Side-chain swaps in a minibinder against a prophage protein

The target is a prophage protein, possibly a single domain of it. The binding site combines strand residues with neighbouring loops and offers aromatic, charged and polar groups. The binder is a 66-residue minibinder that meets this site with two helices. No experiments inform what follows: structures and effects on binding alike are computational predictions.

Target sequence: MHIKPKVEVNQLNFLASQKVVSFTQTIDSTNYNVKTDELGHKVIPAGTVFPTNDDKAIGVTYNEVDVTNGPQPVAVIQEGWLLGQRLPVVPTTAAITAMSTIHFKDIADLNTDAGSGE

Starting binder sequence: MSEEEAFELFLEDRERNSEEAFQEVLREMIARGASPEEIERERRDGERFYREMIRHYRERFLAARQ

Backbone model:
Amino acid sequence: MHIKPKVEVNQLNFLASQKVVSFTQTIDSTNYNVKTDELGHKVIPAGTVFPTNDDKAIGVTYNEVDVTNGPQPVAVIQEGWLLGQRLPVVPTTAAITAMSTIHFKDIADLNTDAGSGE
Amino acid sequence: MSEEEAFELFLEDRERNSEEAFQEVLREMIARGASPEEIERERRDGERFYREMIRHYRERFLAARQ
Repeated sequence: MHIKPKVEVNQLNFLASQKVVSFTQTIDSTNYNVKTDELGHKVIPAGTVFPTNDDKAIGVTYNEVDVTNGPQPVAVIQEGWLLGQRLPVVPTTAAITAMSTIHFKDIADLNTDAGSGE
Repeated sequence: MSEEEAFELFLEDRERNSEEAFQEVLREMIARGASPEEIERERRDGERFYREMIRHYRERFLAARQ
């Protein structure tokens, strides 16, 4: 093998473009997508449809956040170009419709209702 | 500057950001060997998205002026 390290894009893997508009929201351990890690920390992954993956969605979280010790600020993307297949939970059809300023570049390939039971 | 003028400058900025976003996507598609047909489809989808986003912002601007 030769050299070379893989060329890595220095962006989050679900962003199709770095041109996003986000704002700060508050998130806590009651969020539906909270995960407990091997050290007992409660973590909400980057790319979480916020606040819920339904017609109340307002955006997608930009960063991972540890909510073990209470509510935390999180950046929530409201405008951007995303790859929905790379999100930890694929957005539902209702969530995509509610987030009208987000372009899911891979929308033709999404299993949008896999998480909703429809 | 009036509220209308400020809003139009905001939309011009959205247009610039949308074009820059498309160029980033285009560079990635070219790098991974996407076909010309795939690229043209993304151009059309991105333009449709841009028009819908602008319509959304205009509707919200008009509603807020009530």

The binder's first helix lies against target residues A16 to K19, and its second against S100 to H103. Both reach the target's E79, W81 and K105. Each mutant is made from the running best, initially the starting design, and compared with it. Every swap is in the binder.

Next to the running best, the D45E/F49V mutant is predicted to bind far worse. In the second helix, F49 rests against the target's W81, T101, I102 and H103, while D45 only grazes H103. The mutant cannot be placed reliably on the target. Valine probably fills too little of the ring's space, although the two swaps cannot be separated here.

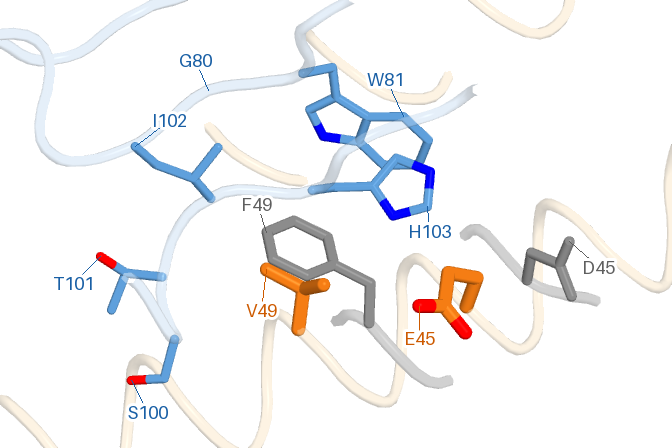
D45E/F49V near target W81 and S100 to H103, with old side chains in gray, new ones in orange and target residues in blue. Throughout, dashed lines are the polar contacts of just the one model drawn; the description keeps to bonds found in a majority of the models.

When the binder is modified through A21L/F22W, its predicted affinity falls sharply. Both first-helix residues originally touch the target's W81, and A21 also meets K19. No dependable bound arrangement emerges. Enlarging two neighbours at once may crowd the tryptophan, but either swap could be responsible.

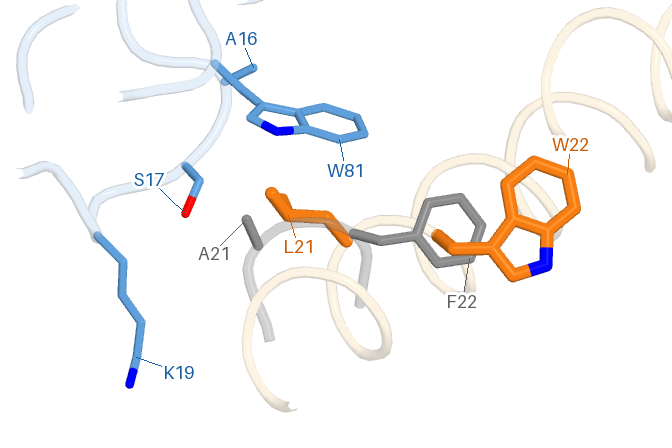
A21L/F22W beside target A16, S17, K19 and W81.

For the E24Y mutant, computed affinity drops steeply. E24, in the first helix, lies against the target's S17 and K19 and hydrogen bonds to S17 and the backbone of Q18. With tyrosine the binding mode becomes uncertain, suggesting that a bulky ring cannot stand in for a carboxylate at this loop.

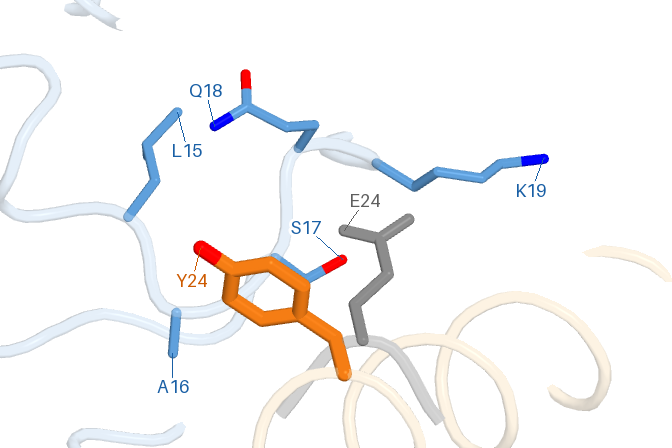
E24Y with target residues L15 to K19.

As far as predicted binding goes, E24Q is highly detrimental. Glutamine keeps the length of glutamate, yet again no trustworthy complex forms. It removes the charge beside the target's K19 and turns one hydrogen-bond acceptor into a donor, so the loop appears to want the carboxylate itself.

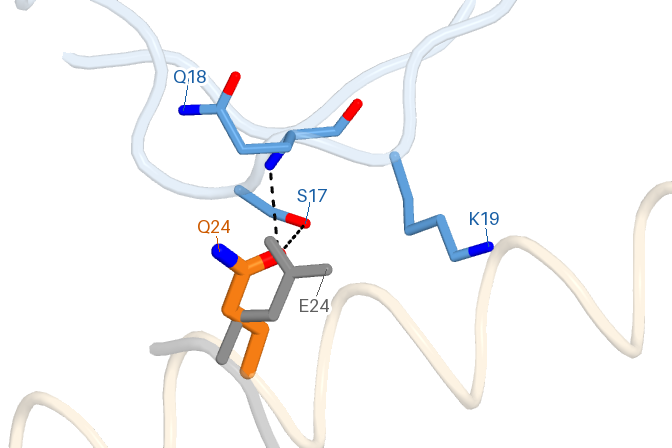
E24Q next to target S17, Q18 and K19.

The D45V/F49E mutant is expected to bind more weakly than the running best. E49 retains contact with the target's H103 and forms a salt bridge to K105, but gives up W81, T101 and I102. V45 brushes K105 instead of H103. Elsewhere, binder R14 stops packing against E79 and binder E42 loses its hydrogen bond to H103. The new ion pair seemingly cannot make up for these losses.

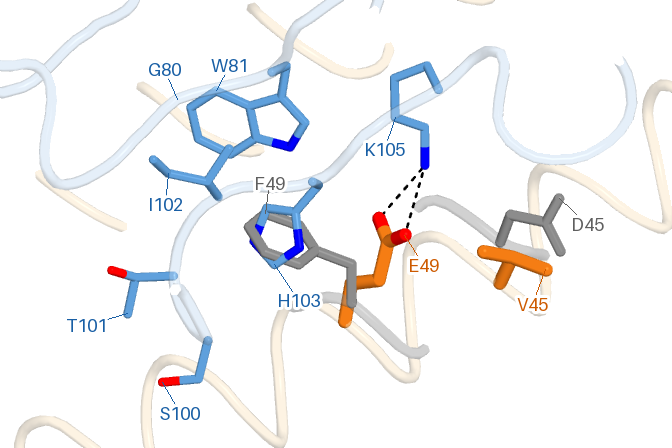
D45V/F49E among target W81, S100 to H103, and K105.

Introduced into the first helix, N17D is a predicted setback for binding. Aspartate sits closer against the target's K19 than asparagine does, and binder E42 gains packing against H103. However, binder E24 loses its packing on S17 and its bond to the Q18 backbone, and R14 its packing on E79. The extra charge may unsettle the neighbouring polar contacts.

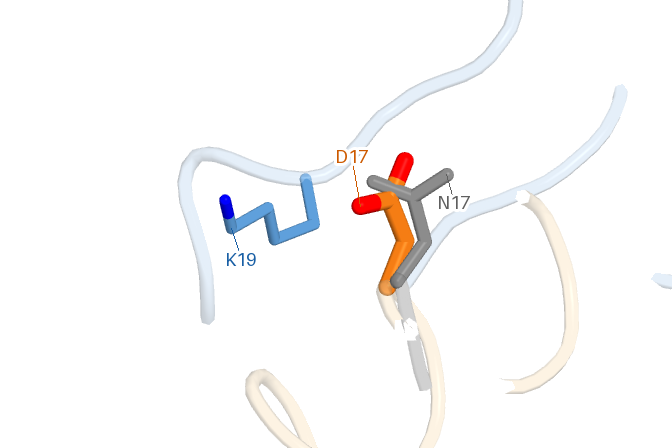
N17D beside target K19.

Compared with the running best, the Y57H mutant binds worse in the model. Y57, in the second helix, hydrogen bonds to the target's E79 and leans on T101. Histidine keeps the bond but not the T101 contact, while binder N17 settles against K19. The larger ring probably matters for covering the threonine.

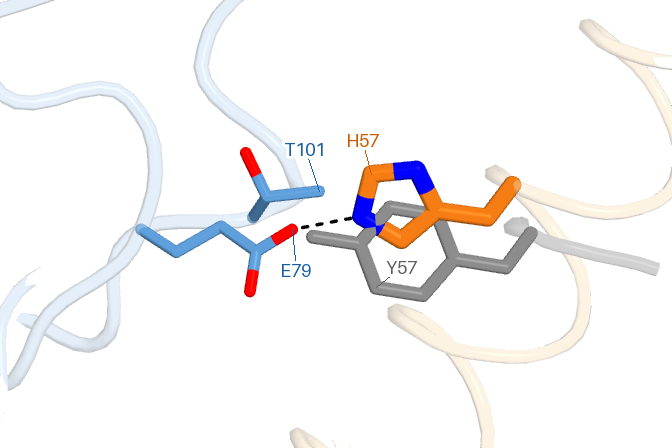
Y57H with target E79 and T101.

With the E52R swap, the binder's predicted affinity rises. E52, in the second helix, has no persistent contact with the target. Arginine lies along the target's S100 and hydrogen bonds to the backbone of S100 and I102. Its long chain ends in donors well suited to backbone carbonyls, which glutamate cannot satisfy, and this likely explains the gain. The mutant becomes the running best.

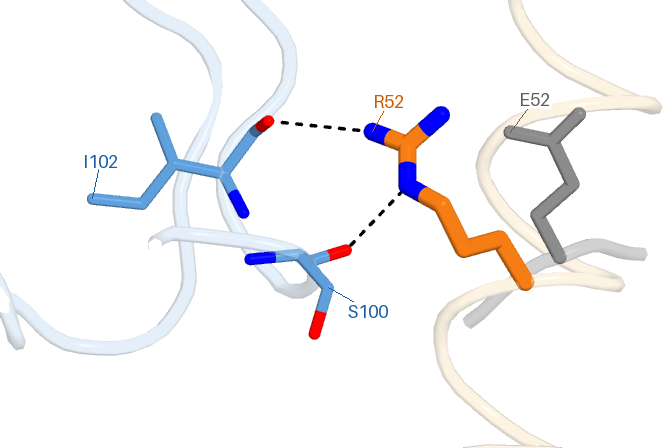
E52R with target S100 and I102.

For the R14I/N17G mutant, modelled affinity falls far below that of the running best. R14, in the first helix, forms a salt bridge with the target's E79, and N17 lightly touches K19 and E79. No convincing placement is found for the mutant. Isoleucine cannot pair with the acid and glycine tends to loosen a helix, so either may contribute.

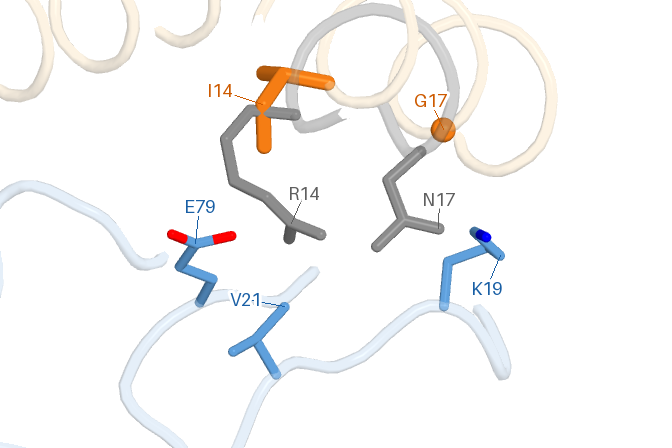
R14I/N17G near target K19, V21 and E79.

In terms of predicted binding, D45N/G46Y is very damaging. Neither second-helix position does much beforehand: D45 skims the target's H103 and G46 has no lasting contact. The mutant nonetheless lacks a well-defined bound position. A tyrosine may not fit where there was no side chain, though this pair cannot establish that.

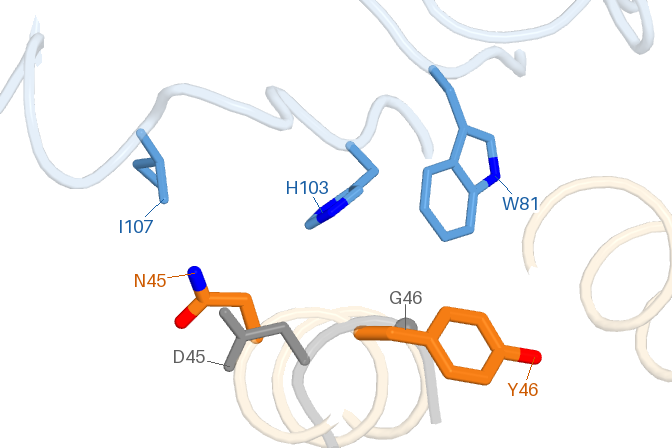
D45N/G46Y near target W81, H103 and I107.

The F49L mutant is expected to bind much more weakly than the running best. Of the phenylalanine's partners on the target, leucine keeps H103 and loses W81, T101 and I102. Binder Y57 gains packing on E79, but A21 parts from K19 and W81, and E24 no longer packs against S17. Hydrophobicity alone appears insufficient, and the broad ring may help seat both helices.

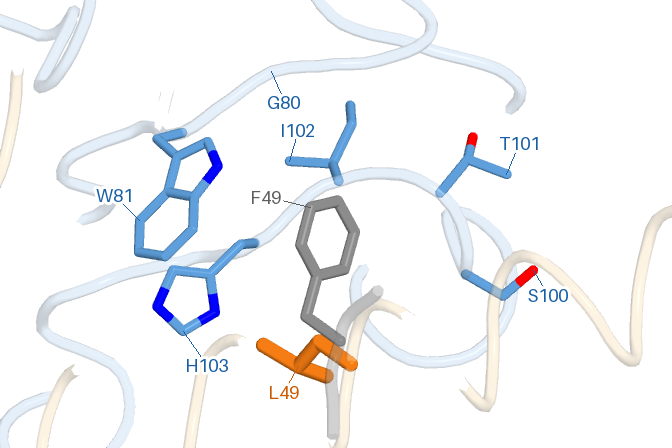
F49L among target G80, W81 and S100 to H103.

Placed in the first helix, V25M is a major setback for computed binding. Methionine keeps valine's contacts with the target's A16 and K105 and also reaches W81. Around it, binder A21, E24 and Y57 pick up contacts, while E24 loses K19 and E42 its hydrogen bond to H103. The longer chain may shift the helix, but the contacts do not clearly explain so large a decline.

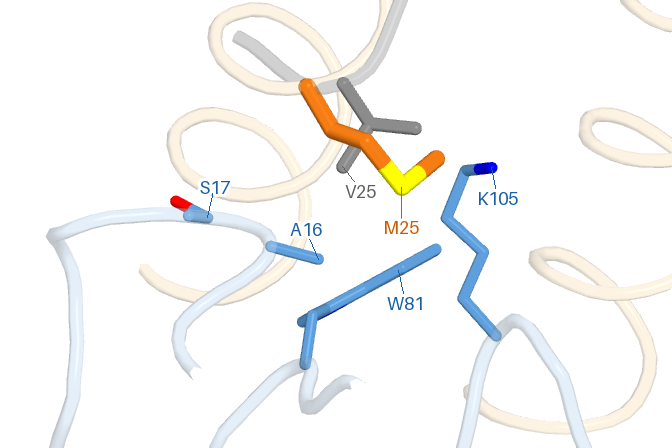
V25M with target A16, S17, W81 and K105.

Set against the running best, the D45E/R52S mutant is predicted to bind far worse. E45 grazes the target's H103 just as aspartate does. Serine is too short for the arginine's backbone bonds to S100 and I102 and hardly meets S100, and binder R14 loses its packing on E79. The missing arginine is a plausible cause, although a cost from D45E cannot be excluded.

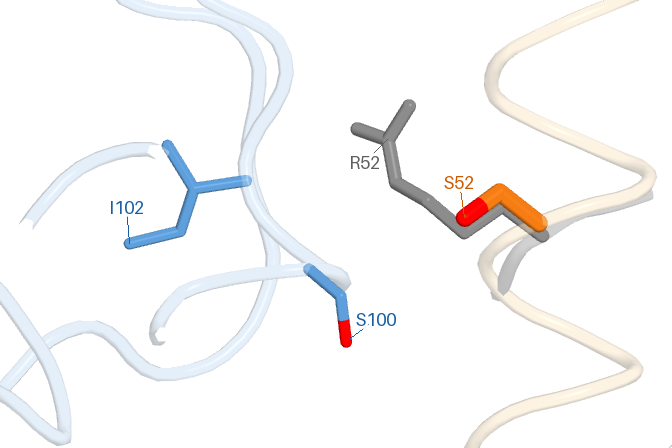
The R52S swap with target S100 and I102.

Under S18N/D45N, the binder's modelled affinity rises. In the first helix, S18 scarcely reaches the target's W81, whereas the longer asparagine hydrogen bonds to it. N45 remains at the margin of H103, now without a negative charge. The new bond is an attractive explanation, but neither swap is tested alone. Both pass into the running best, joining E52R.

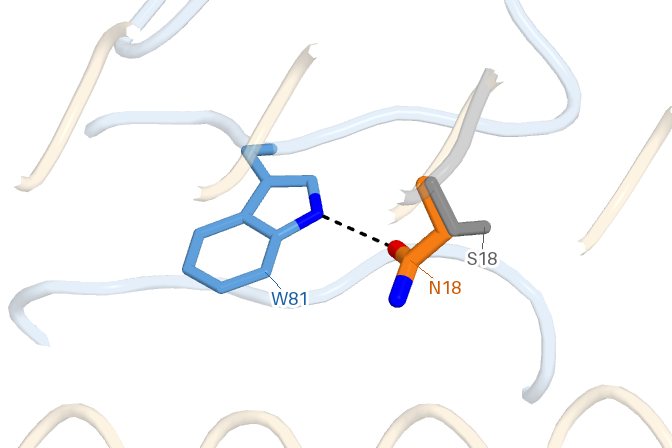
The S18N swap beside target W81.

For the F49H mutant, predicted affinity declines steeply. Histidine preserves contact with the target's T101, I102 and H103 but not W81. Binder N17 loses a hydrogen bond to E79 that is present in the running best, while Y57 gains packing there. Like glutamate and leucine, the smaller, polar ring misses the tryptophan, which suggests that spanning the whole patch is what counts.

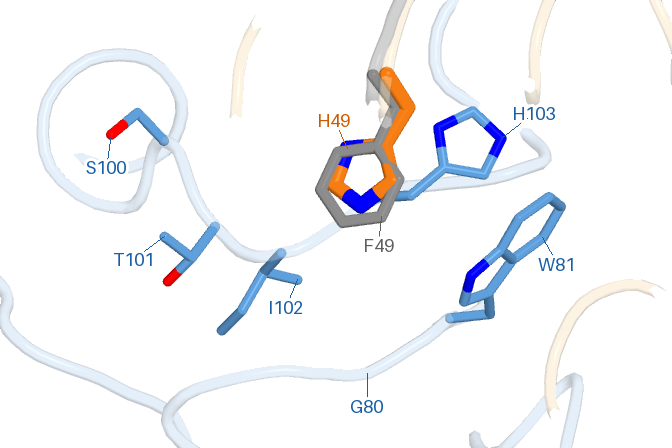
F49H among target G80, W81 and S100 to H103.

Where predicted binding is concerned, F22Y is beneficial. Tyrosine rests against the target's W81 as phenylalanine does, preserving the aromatic pairing while adding a hydroxyl. No new contact appears to account for the gain. The swap is carried forward.

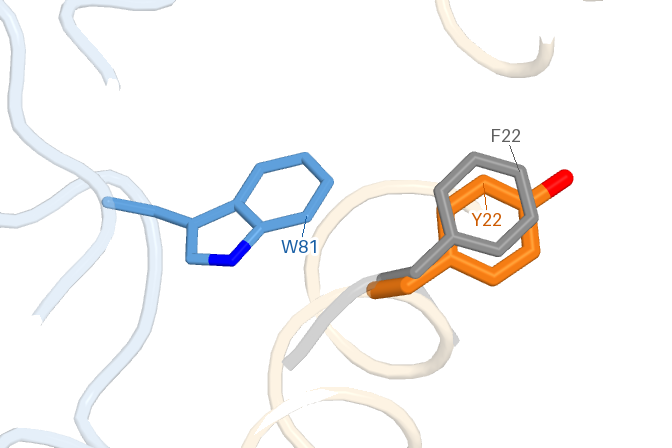
F22Y beside target W81.

The best design overall carries S18N/F22Y/D45N/E52R. It is predicted to bind far better than the starting design, and its interface is modelled with confidence.

Final binder sequence: MSEEEAFELFLEDRERNNEEAYQEVLREMIARGASPEEIERERRNGERFYRRMIRHYRERFLAARQ

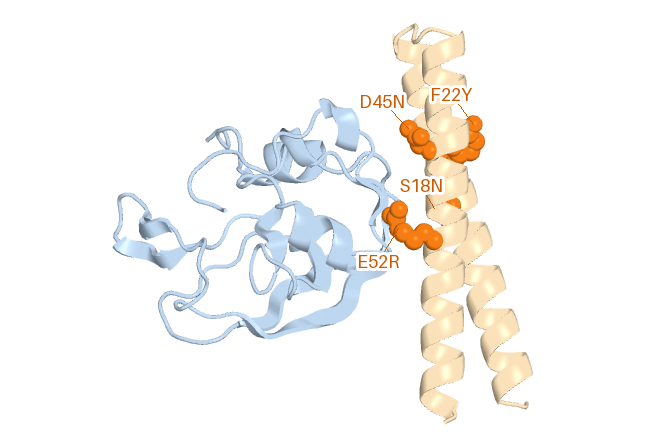
The final complex, with the target in pale blue, the binder in pale orange and side chains that differ from the start as orange spheres.

The predictions favor a binder that surrounds the target's W81 from both helices. Phenylalanine at binder position 49 links that tryptophan to T101, I102 and H103, and every mutant replacing it fares worse. On the first helix, the preferred arrangement has tyrosine at 22, compact alanine and valine at 21 and 25, and a hydrogen-bonding asparagine at 18, the last supported only together with asparagine at 45.

Around this core, the predictions favor glutamate at binder position 24 for the target's S17 to K19 loop, arginine at 52 for the backbone of S100 and I102, and tyrosine at 57 for E79 and T101. Arginine at 14 and asparagine at 17 serve E79 and are best retained. They disfavor glutamine or tyrosine at 24, aspartate at 17, methionine at 25 and histidine at 57. On the weaker evidence of paired swaps, they also argue against enlarging 21 and 22 together or placing a large ring at 46.